# Nanobody substitutions against a ubiquitin-like domain from Rummeliibacillus

An arginine near the target's N terminus sets a positive charge on one of the β-strands that, together with a helix, form the site studied here. The target is a ubiquitin-like domain-containing protein from Rummeliibacillus, and the binder is a nanobody. Every structure and binding outcome below is a computational prediction, not a measurement.

Target sequence: MNHKRVTIDFMQSGGGNYDIAISQKMTVKQLLQSLAASLHTSIDLNSVIKLPLKQKTMMPEDRFMDYSISNGELLVVYSEQDKKGES

Starting nanobody: EVQLVESGGGLVQPGGSLRLSCAASGRTDSISAMAWFRQAPGQEREFVAGIIFADGRTLYADSVRGRFTNSRDNSKNTLYLQMNSLRAEDTAVYYCAAALVAIYSLYNNPKADWYWGQGTLVTVSS

This is the structural model for those sequences.
């Protein structure tokens, strides 16, 4: 099924989490753009999304359909700042 | 880009019925929710009915529950609003809306950045 209900988690950057409906044809960047607009907030569009239940990481240009997303999937957002903290 | 075209508005007597249609085009495969809103003169645009595609959940404003039915056709690119038992206070411009991402809320309309149609006028008058 093309549409999924998932939880997106911004706790790594001090934000909250949200229960959302998405199309699997979207890229990570497109999802974050739409969500930023819906929340009236700024989101780092170069963020990556980690899928802890699948042990995979999605890059901004990746589509959710290529990662076999399940209903109930957890999407953990890591911003550019979070990546820089590793060096 | 999503484009939305409403139709079916008109003049109807109190107690009557109308059926509104909304045809979506463009990036329709990316749409996760569609909704109807309305705006009466001098009022803010208010949520009427919506559907979230992931689970088929249909949400209604309290003022229309039991009188209006929101539905999608076989193409899934057309949203309908069946409006029964119409009242004068239902007079408004009705707007179709679509969202790429919808945020669930237990007791409210889904939060979204909406694409809007141009609207169709419904007048309920004797």
């Amino acid at each position: 099924m093309n549409h999924k209900r998932v939880t997106i988690d911004f706790m790594q950057s001090g934000g909250g989490n949200y229960d959302i409906a998405i199309s699997q044809k979207m890229t990570v960047k497109q999802l974050l753009q739409s969500l930023a607009a819906s929340l009236h907030t700024s989101i780092d569009l170069n963020s990556v999304i980690k899928l802890p239940l699948k042990q995979k990481t999605m890059m901004p240009e990746d589509r959710f359909m290529d990662y076999s997303i399940s209903n109930g999937e957890l999407l953990v957002v890591y911003s550019e700042q979070d990546k820089k903290g590793e060096s | 880009e999503v484009q939305l075209v409403e139709s079916g508005g008109g003049l109807v007597q109190p107690g009557g019925s109308l059926r509104l249609s909304c045809a979506a085009s463009g990036r329709t495969d990316s749409i996760s929710a569609m909704a109807w809103f309305r705006q009466a003169p001098g009022q803010e645009r208010e949520f009427v009915a919506g559907i979230i595609f992931a689970d088929g959940r249909t949400l209604y404003a309290d003022s229309v529950r039991g009188r209006f039915t929101n539905s999608r056709d076989n193409s899934k690119n057309t949203l309908y609003l069946q409006m029964n038992s119409l009242r004068a206070e239902d007079t408004a411009v009705y707007y179709c809306a679509a969202a790429l991402v919808a945020i669930y809320s237990l007791y409210n309309n889904p939060k979204a950045d909406w694409y809007w149609g141009q609207g169709t006028l419904v007048t309920v008058s004797s």

Numbering is sequential along each chain and follows no antibody scheme. All substitutions are in the binder, and each design is built on the running best and compared with it.

## Ser32→Ile and Phe53→Thr

Ser32 in CDR1 lies against target Ala21 and Ile22 and hydrogen-bonds to the backbone of Ser23. Phe53 in CDR2 rests on target His3. The model predicts greatly impaired binding, and both substitutions are dropped. No reliable pose emerges, so the lost hydroxyl and the lost ring cannot be judged separately.

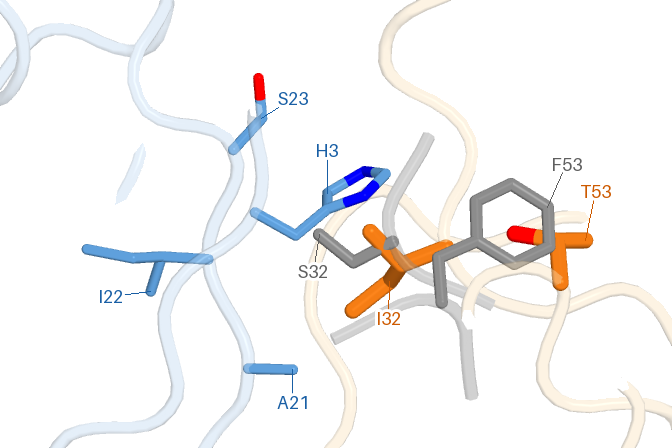
Ser32→Ile and Phe53→Thr near target His3 and Ala21 to Ser23, with old side chains gray, new ones orange and target residues blue. Here and below, any dashes link polar atoms that lie close in one sampled model; a bond that most other predictions lack is treated as absent in the text.

## Tyr104→Leu and Lys111→Ile

In CDR3, Tyr104 covers target Arg5, Asp19, Ile20 and Ala21 and pairs with the Asp19 backbone, while Lys111 grazes target Ser38 and Leu39. The predicted outcome is essentially no change, and neither is kept. Leu104 retains the backbone bond and every contact except Ala21, suggesting that the ring is dispensable. Ile111 only brushes target Ser38.

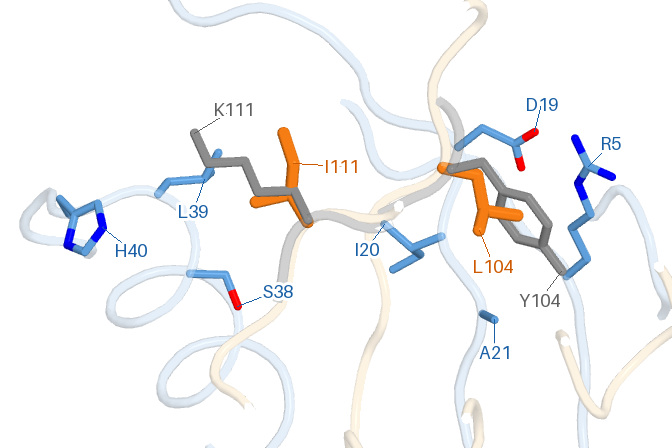
Tyr104→Leu and Lys111→Ile with target Arg5, Asp19 to Ala21 and Ser38 to His40.

## Ser32→Thr, Ile52→Val, Ala102→Lys and Ile103→Gln

Ser32 bonds to target Ser23, Ile52 skims target Ala21, and Ala102 pairs with the Ala21 backbone. Ile103 nestles among target Tyr18, Ile20, Leu35 and Leu39. This set appears highly unfavorable to predicted binding and is discarded. The pose is uncertain. A polar glutamine in a hydrophobic patch is a plausible cause, though not an isolated one.

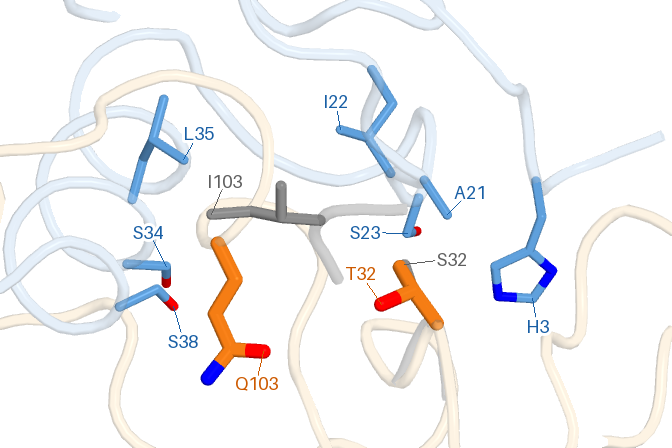
Ile103→Gln and Ser32→Thr, laid onto the earlier pose, with target His3, Ala21 to Ser23, Ser34, Leu35 and Ser38.

## Ala102→Leu

Ala102 meets target Ala21 through a backbone hydrogen bond. With leucine, binding is expected to decrease, so alanine stays. The bond survives, but leucine adds no packing, and binder Ala54 loses target Lys4. The longer side chain may nudge the neighboring loops.

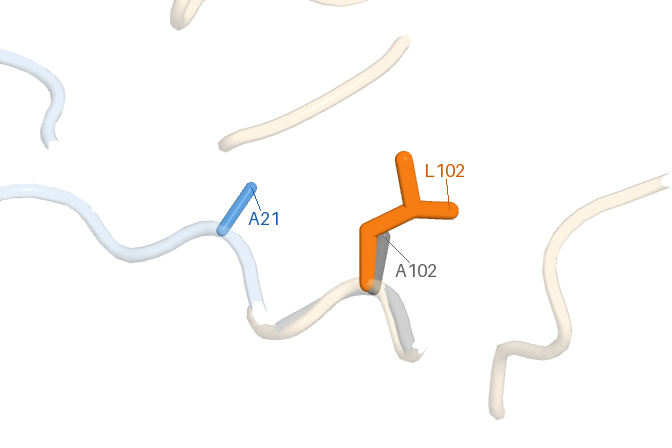
Ala102→Leu beside target Ala21.

## Leu100→Tyr and Val101→Phe

In CDR3, Leu100 lightly touches target Ala21, Met26 and Ser34, while Val101 fits against target Ile20, Met26, Leu31 and Ser34. Modelled binding is severely impaired, and the pair is rejected. The model cannot place the binder with confidence. Two adjacent rings may overfill the space between strand and helix.

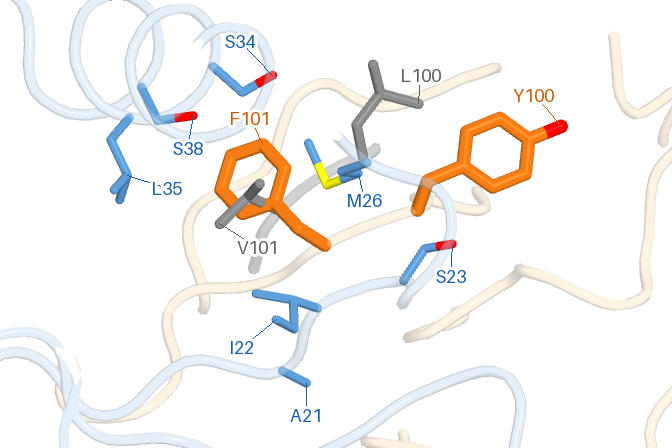
Val101→Phe and Leu100→Tyr with target Ala21 to Ser23, Met26, Ser34, Leu35 and Ser38.

## Ala112→Gly

Ala112 in CDR3 makes only glancing contact with target Ser38. The computed outcome is an improvement, and this design becomes the running best. Glycine touches Ser38 just as lightly, but an unfavorable approach of binder Arg57 to target Arg5 disappears. Extra backbone freedom may let the binder settle differently, although the local contacts do not explain the gain.

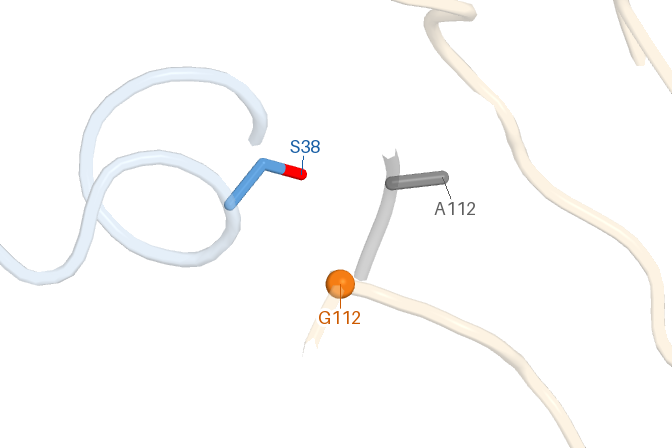
Ala112→Gly beside target Ser38.

## Phe53→Tyr, Ile103→Phe, Gly112→Ser and Asp113→Glu

Phe53 rests on target His3, Ile103 fills the hydrophobic patch, and Gly112 skims target Ser38. Asp113 lies against target Ala37 and Ser38, with a backbone hydrogen bond to the latter. The combination is predicted to be strongly unfavorable and is set aside. No dependable pose results. All four residues grow, so crowding is possible, but none can be singled out.

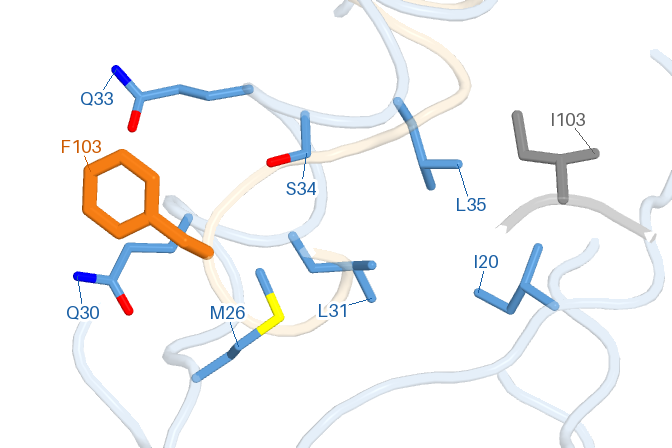
Ile103→Phe, laid onto the earlier pose, with target Ile20, Met26, Gln30, Leu31 and Gln33 to Leu35.

## Ser32→Thr

Ser32 now contacts target Ala21 and bonds to the Ser23 backbone. With threonine, binding is expected to fall below the running best, so serine remains. Thr32 touches target His3, Ala21, Ile22 and Ser23 but lacks the hydrogen bond. In this background, the wider packing apparently does not repay that loss.

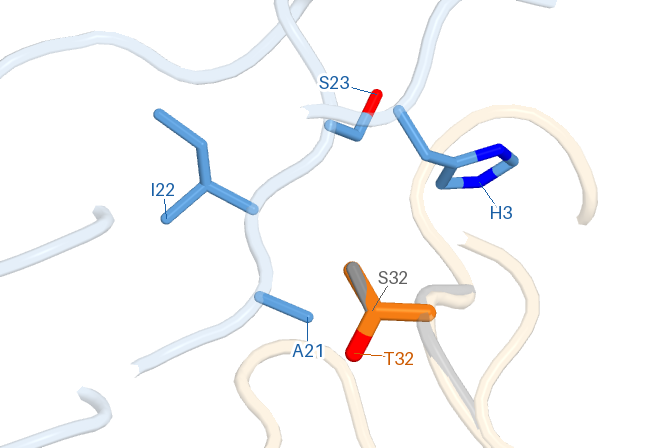
Ser32→Thr with target His3 and Ala21 to Ser23.

## Asp55→Pro

Asp55 in CDR2 forms a salt bridge with target Arg5. The model predicts impaired binding, and aspartate is retained. Proline hardly reaches Arg5. Loss of the charge pair is the likely reason, although proline also constrains the loop.

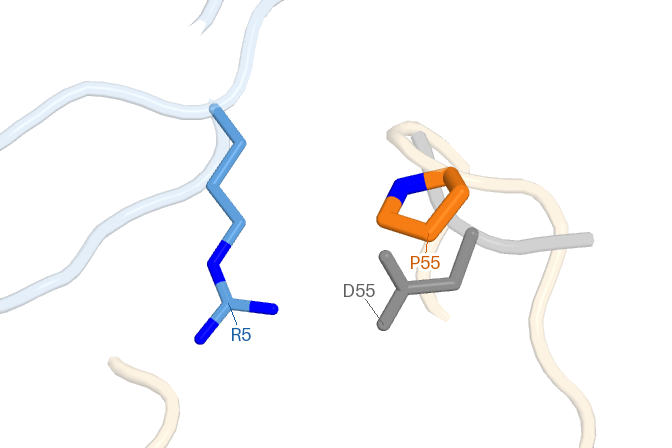
Asp55→Pro beside target Arg5.

## Ser32→Val and Leu100→Phe

Ser32 holds its bond to target Ser23, and Leu100 grazes target Ala21, Ser23, Met26 and Ser34. Predicted binding shows no real change, and the running best stands. Val32 trades the bond for packing much like threonine's, while Phe100 stays peripheral. A ring is thus tolerated at position 100 here, which casts suspicion on Phe101 in the earlier aromatic pair.

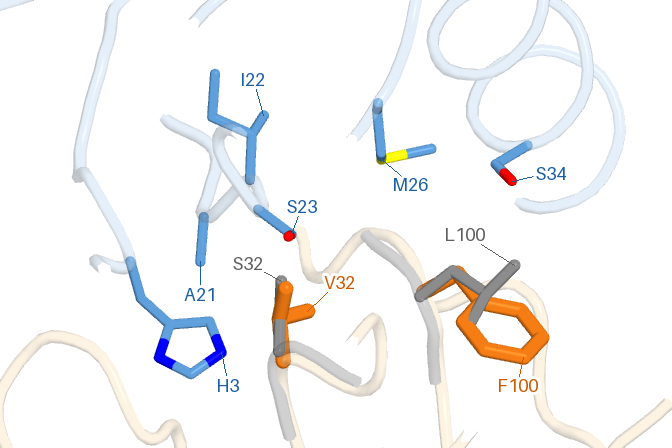
Ser32→Val and Leu100→Phe with target His3, Ala21 to Ser23, Met26 and Ser34.

## Ala54→Asp and Leu106→Asn

Ala54 in CDR2 sits against target His3 and Lys4, and Leu106 in CDR3 brushes target Ser38 and Leu39. The pair appears very unfavorable to modelled binding and is not adopted. Asp54 gains a salt bridge with target Arg5 but gives up its packing, and Asn106 makes no lasting contact. The added charge pair seems a poor exchange for two nonpolar side chains.

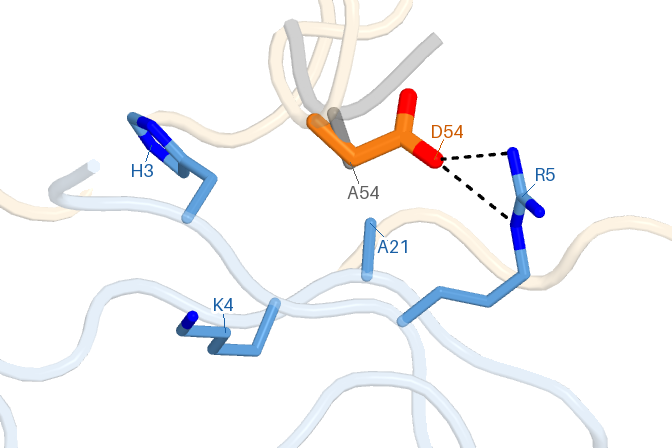
Ala54→Asp with target His3, Lys4, Arg5 and Ala21.

## Ala54→Val and Lys111→Asp

Ala54 contacts target His3 and Lys4, while Lys111 now makes a backbone hydrogen bond to target His40. Binding is expected to increase, and both substitutions are carried forward. The same contacts persist. Valine may offer more nonpolar surface, and aspartate may suit the nearby histidine better than lysine does, but their contributions are not separated.

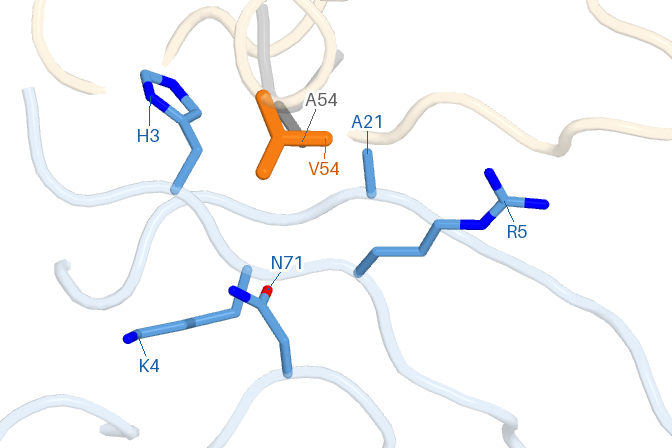
Ala54→Val with target His3, Lys4, Arg5, Ala21 and Asn71.

## Arg27→Lys, Phe53→Tyr, Ala102→Leu and Asp111→Ser

Arg27 in CDR1 skims target Gln30, and Phe53 rests on target His3. Ala102 and Asp111 make backbone bonds to target Ala21 and His40, respectively. Computed binding is heavily impaired, and the set is dropped. Leu102 keeps its bond, Ser111 does not, and Lys27 and Tyr53 have no stable contact. Binder Asp29 also loses its packing on target Lys25, and binder Ser32 its hydrogen bond, suggesting a general loosening.

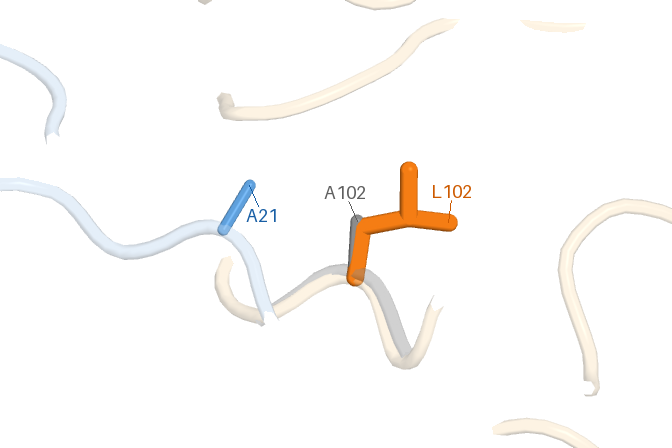
Ala102→Leu beside target Ala21.

## Ser32→Thr, Arg57→Lys, Ala102→Val and Tyr107→Leu

Ser32 and Ala102 bond to the backbones of target Ser23 and Ala21, respectively. Arg57 in CDR2 and Tyr107 in CDR3 have no persistent target contact. The predicted outcome is an improvement, and all four enter the running best.

Val102 keeps its bond and adds packing on target Ala21, while Thr32 exchanges its bond for contact with target His3 and Ile22. Lys57 and Leu107 remain clear of the target. Binder Phe53 loses target His3, and binder Val101 loses target Ile20 and Ile22. Because Thr32 alone was unfavorable, the gain probably depends on its companions, perhaps the strand-favoring Val102.

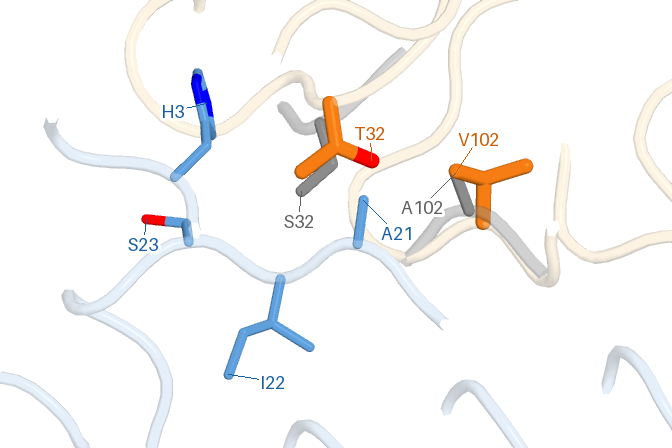
Ser32→Thr and Ala102→Val with target His3 and Ala21 to Ser23.

## Val54→Ser

Val54 lies against target His3 and Lys4. Serine is predicted to be highly unfavorable, and valine stays. Ser54 keeps only His3, and the new contacts of binder Thr32 with target Ser23 and binder Phe53 with His3 do not compensate. This single substitution suggests that position 54 needs nonpolar surface.

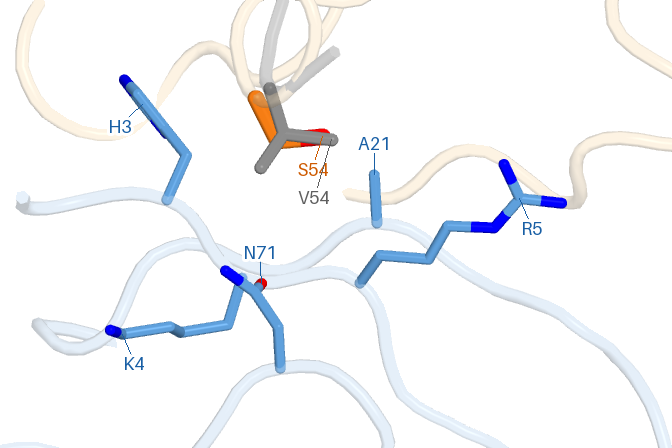
Val54→Ser with target His3, Lys4, Arg5, Ala21 and Asn71.

## Ser30→Asp, Val54→Ser, Val102→Leu and Asp111→Arg

Ser30 in CDR1 grazes target His3, Ser23 and Lys25, and Val54 contacts target His3 and Lys4. Val102 packs and pairs with target Ala21, and Asp111 bonds to target His40. Binding is expected to drop far below the running best, and none is kept.

Asp30 gains a hydrogen bond to target Ser23, binder Phe53 regains target His3, and Leu102 preserves its contacts. However, Ser54 nearly disengages, and Arg111 touches His40 without bonding. Binder Asp55 loses its salt bridge, and binder Asp113 loses its Ala37 contact and Ser38 bond on the target helix. Ser54, already costly alone, may account for much of the decline.

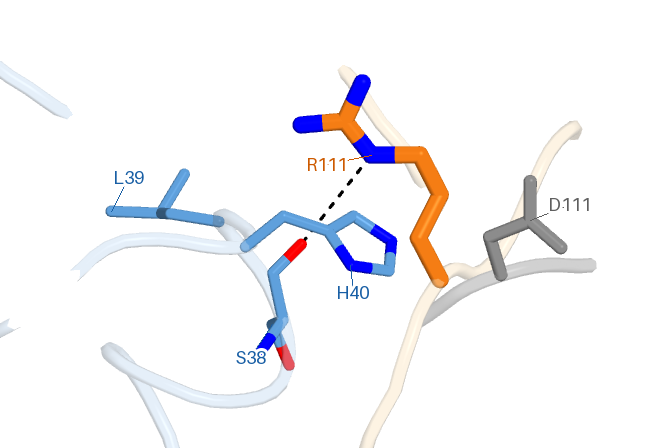
Asp111→Arg with target Ser38, Leu39 and His40.

## What the target wants from a binder

The best design overall carries Ser32→Thr, Ala54→Val, Arg57→Lys, Ala102→Val, Tyr107→Leu, Lys111→Asp and Ala112→Gly. It has a confidently modelled interface and is predicted to bind far better than the starting nanobody.

Final sequence: EVQLVESGGGLVQPGGSLRLSCAASGRTDSITAMAWFRQAPGQEREFVAGIIFVDGKTLYADSVRGRFTNSRDNSKNTLYLQMNSLRAEDTAVYYCAAALVVIYSLLNNPDGDWYWGQGTLVTVSS

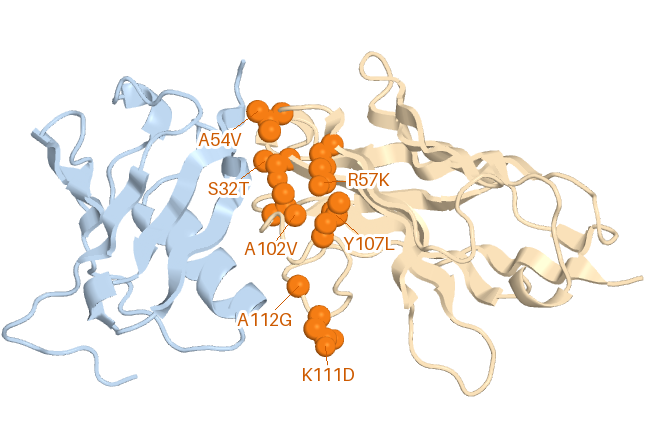
The final complex, with the target pale blue, the binder pale orange and side chains that differ from the start as orange spheres.

The predictions favor a CDR3 that pairs with the target's strand, through the backbones of binder positions 102 and 104 to target Ala21 and Asp19. Alanine or valine suits 102, whereas 104 appears to accept tyrosine or leucine. Aliphatic Val101 and Ile103 occupy the target's hydrophobic surface between strand and helix. Binder Asp111 and Asp113 hold target His40 and Ser38 through backbone bonds, with glycine favored between them.

Elsewhere, the predictions favor a small nonpolar residue at binder position 54, against target His3 and Lys4, and acidic residues at binder positions 55 and 29, facing target Arg5 and Lys25. The preference at binder position 32 depends on the other substitutions present.

The clearest things to avoid in the binder are a polar residue at 54, proline in place of Asp55, and leucine at 102. Rings at 101 or 103 and a polar residue at 103 are also suspect, although they were tested only in combinations.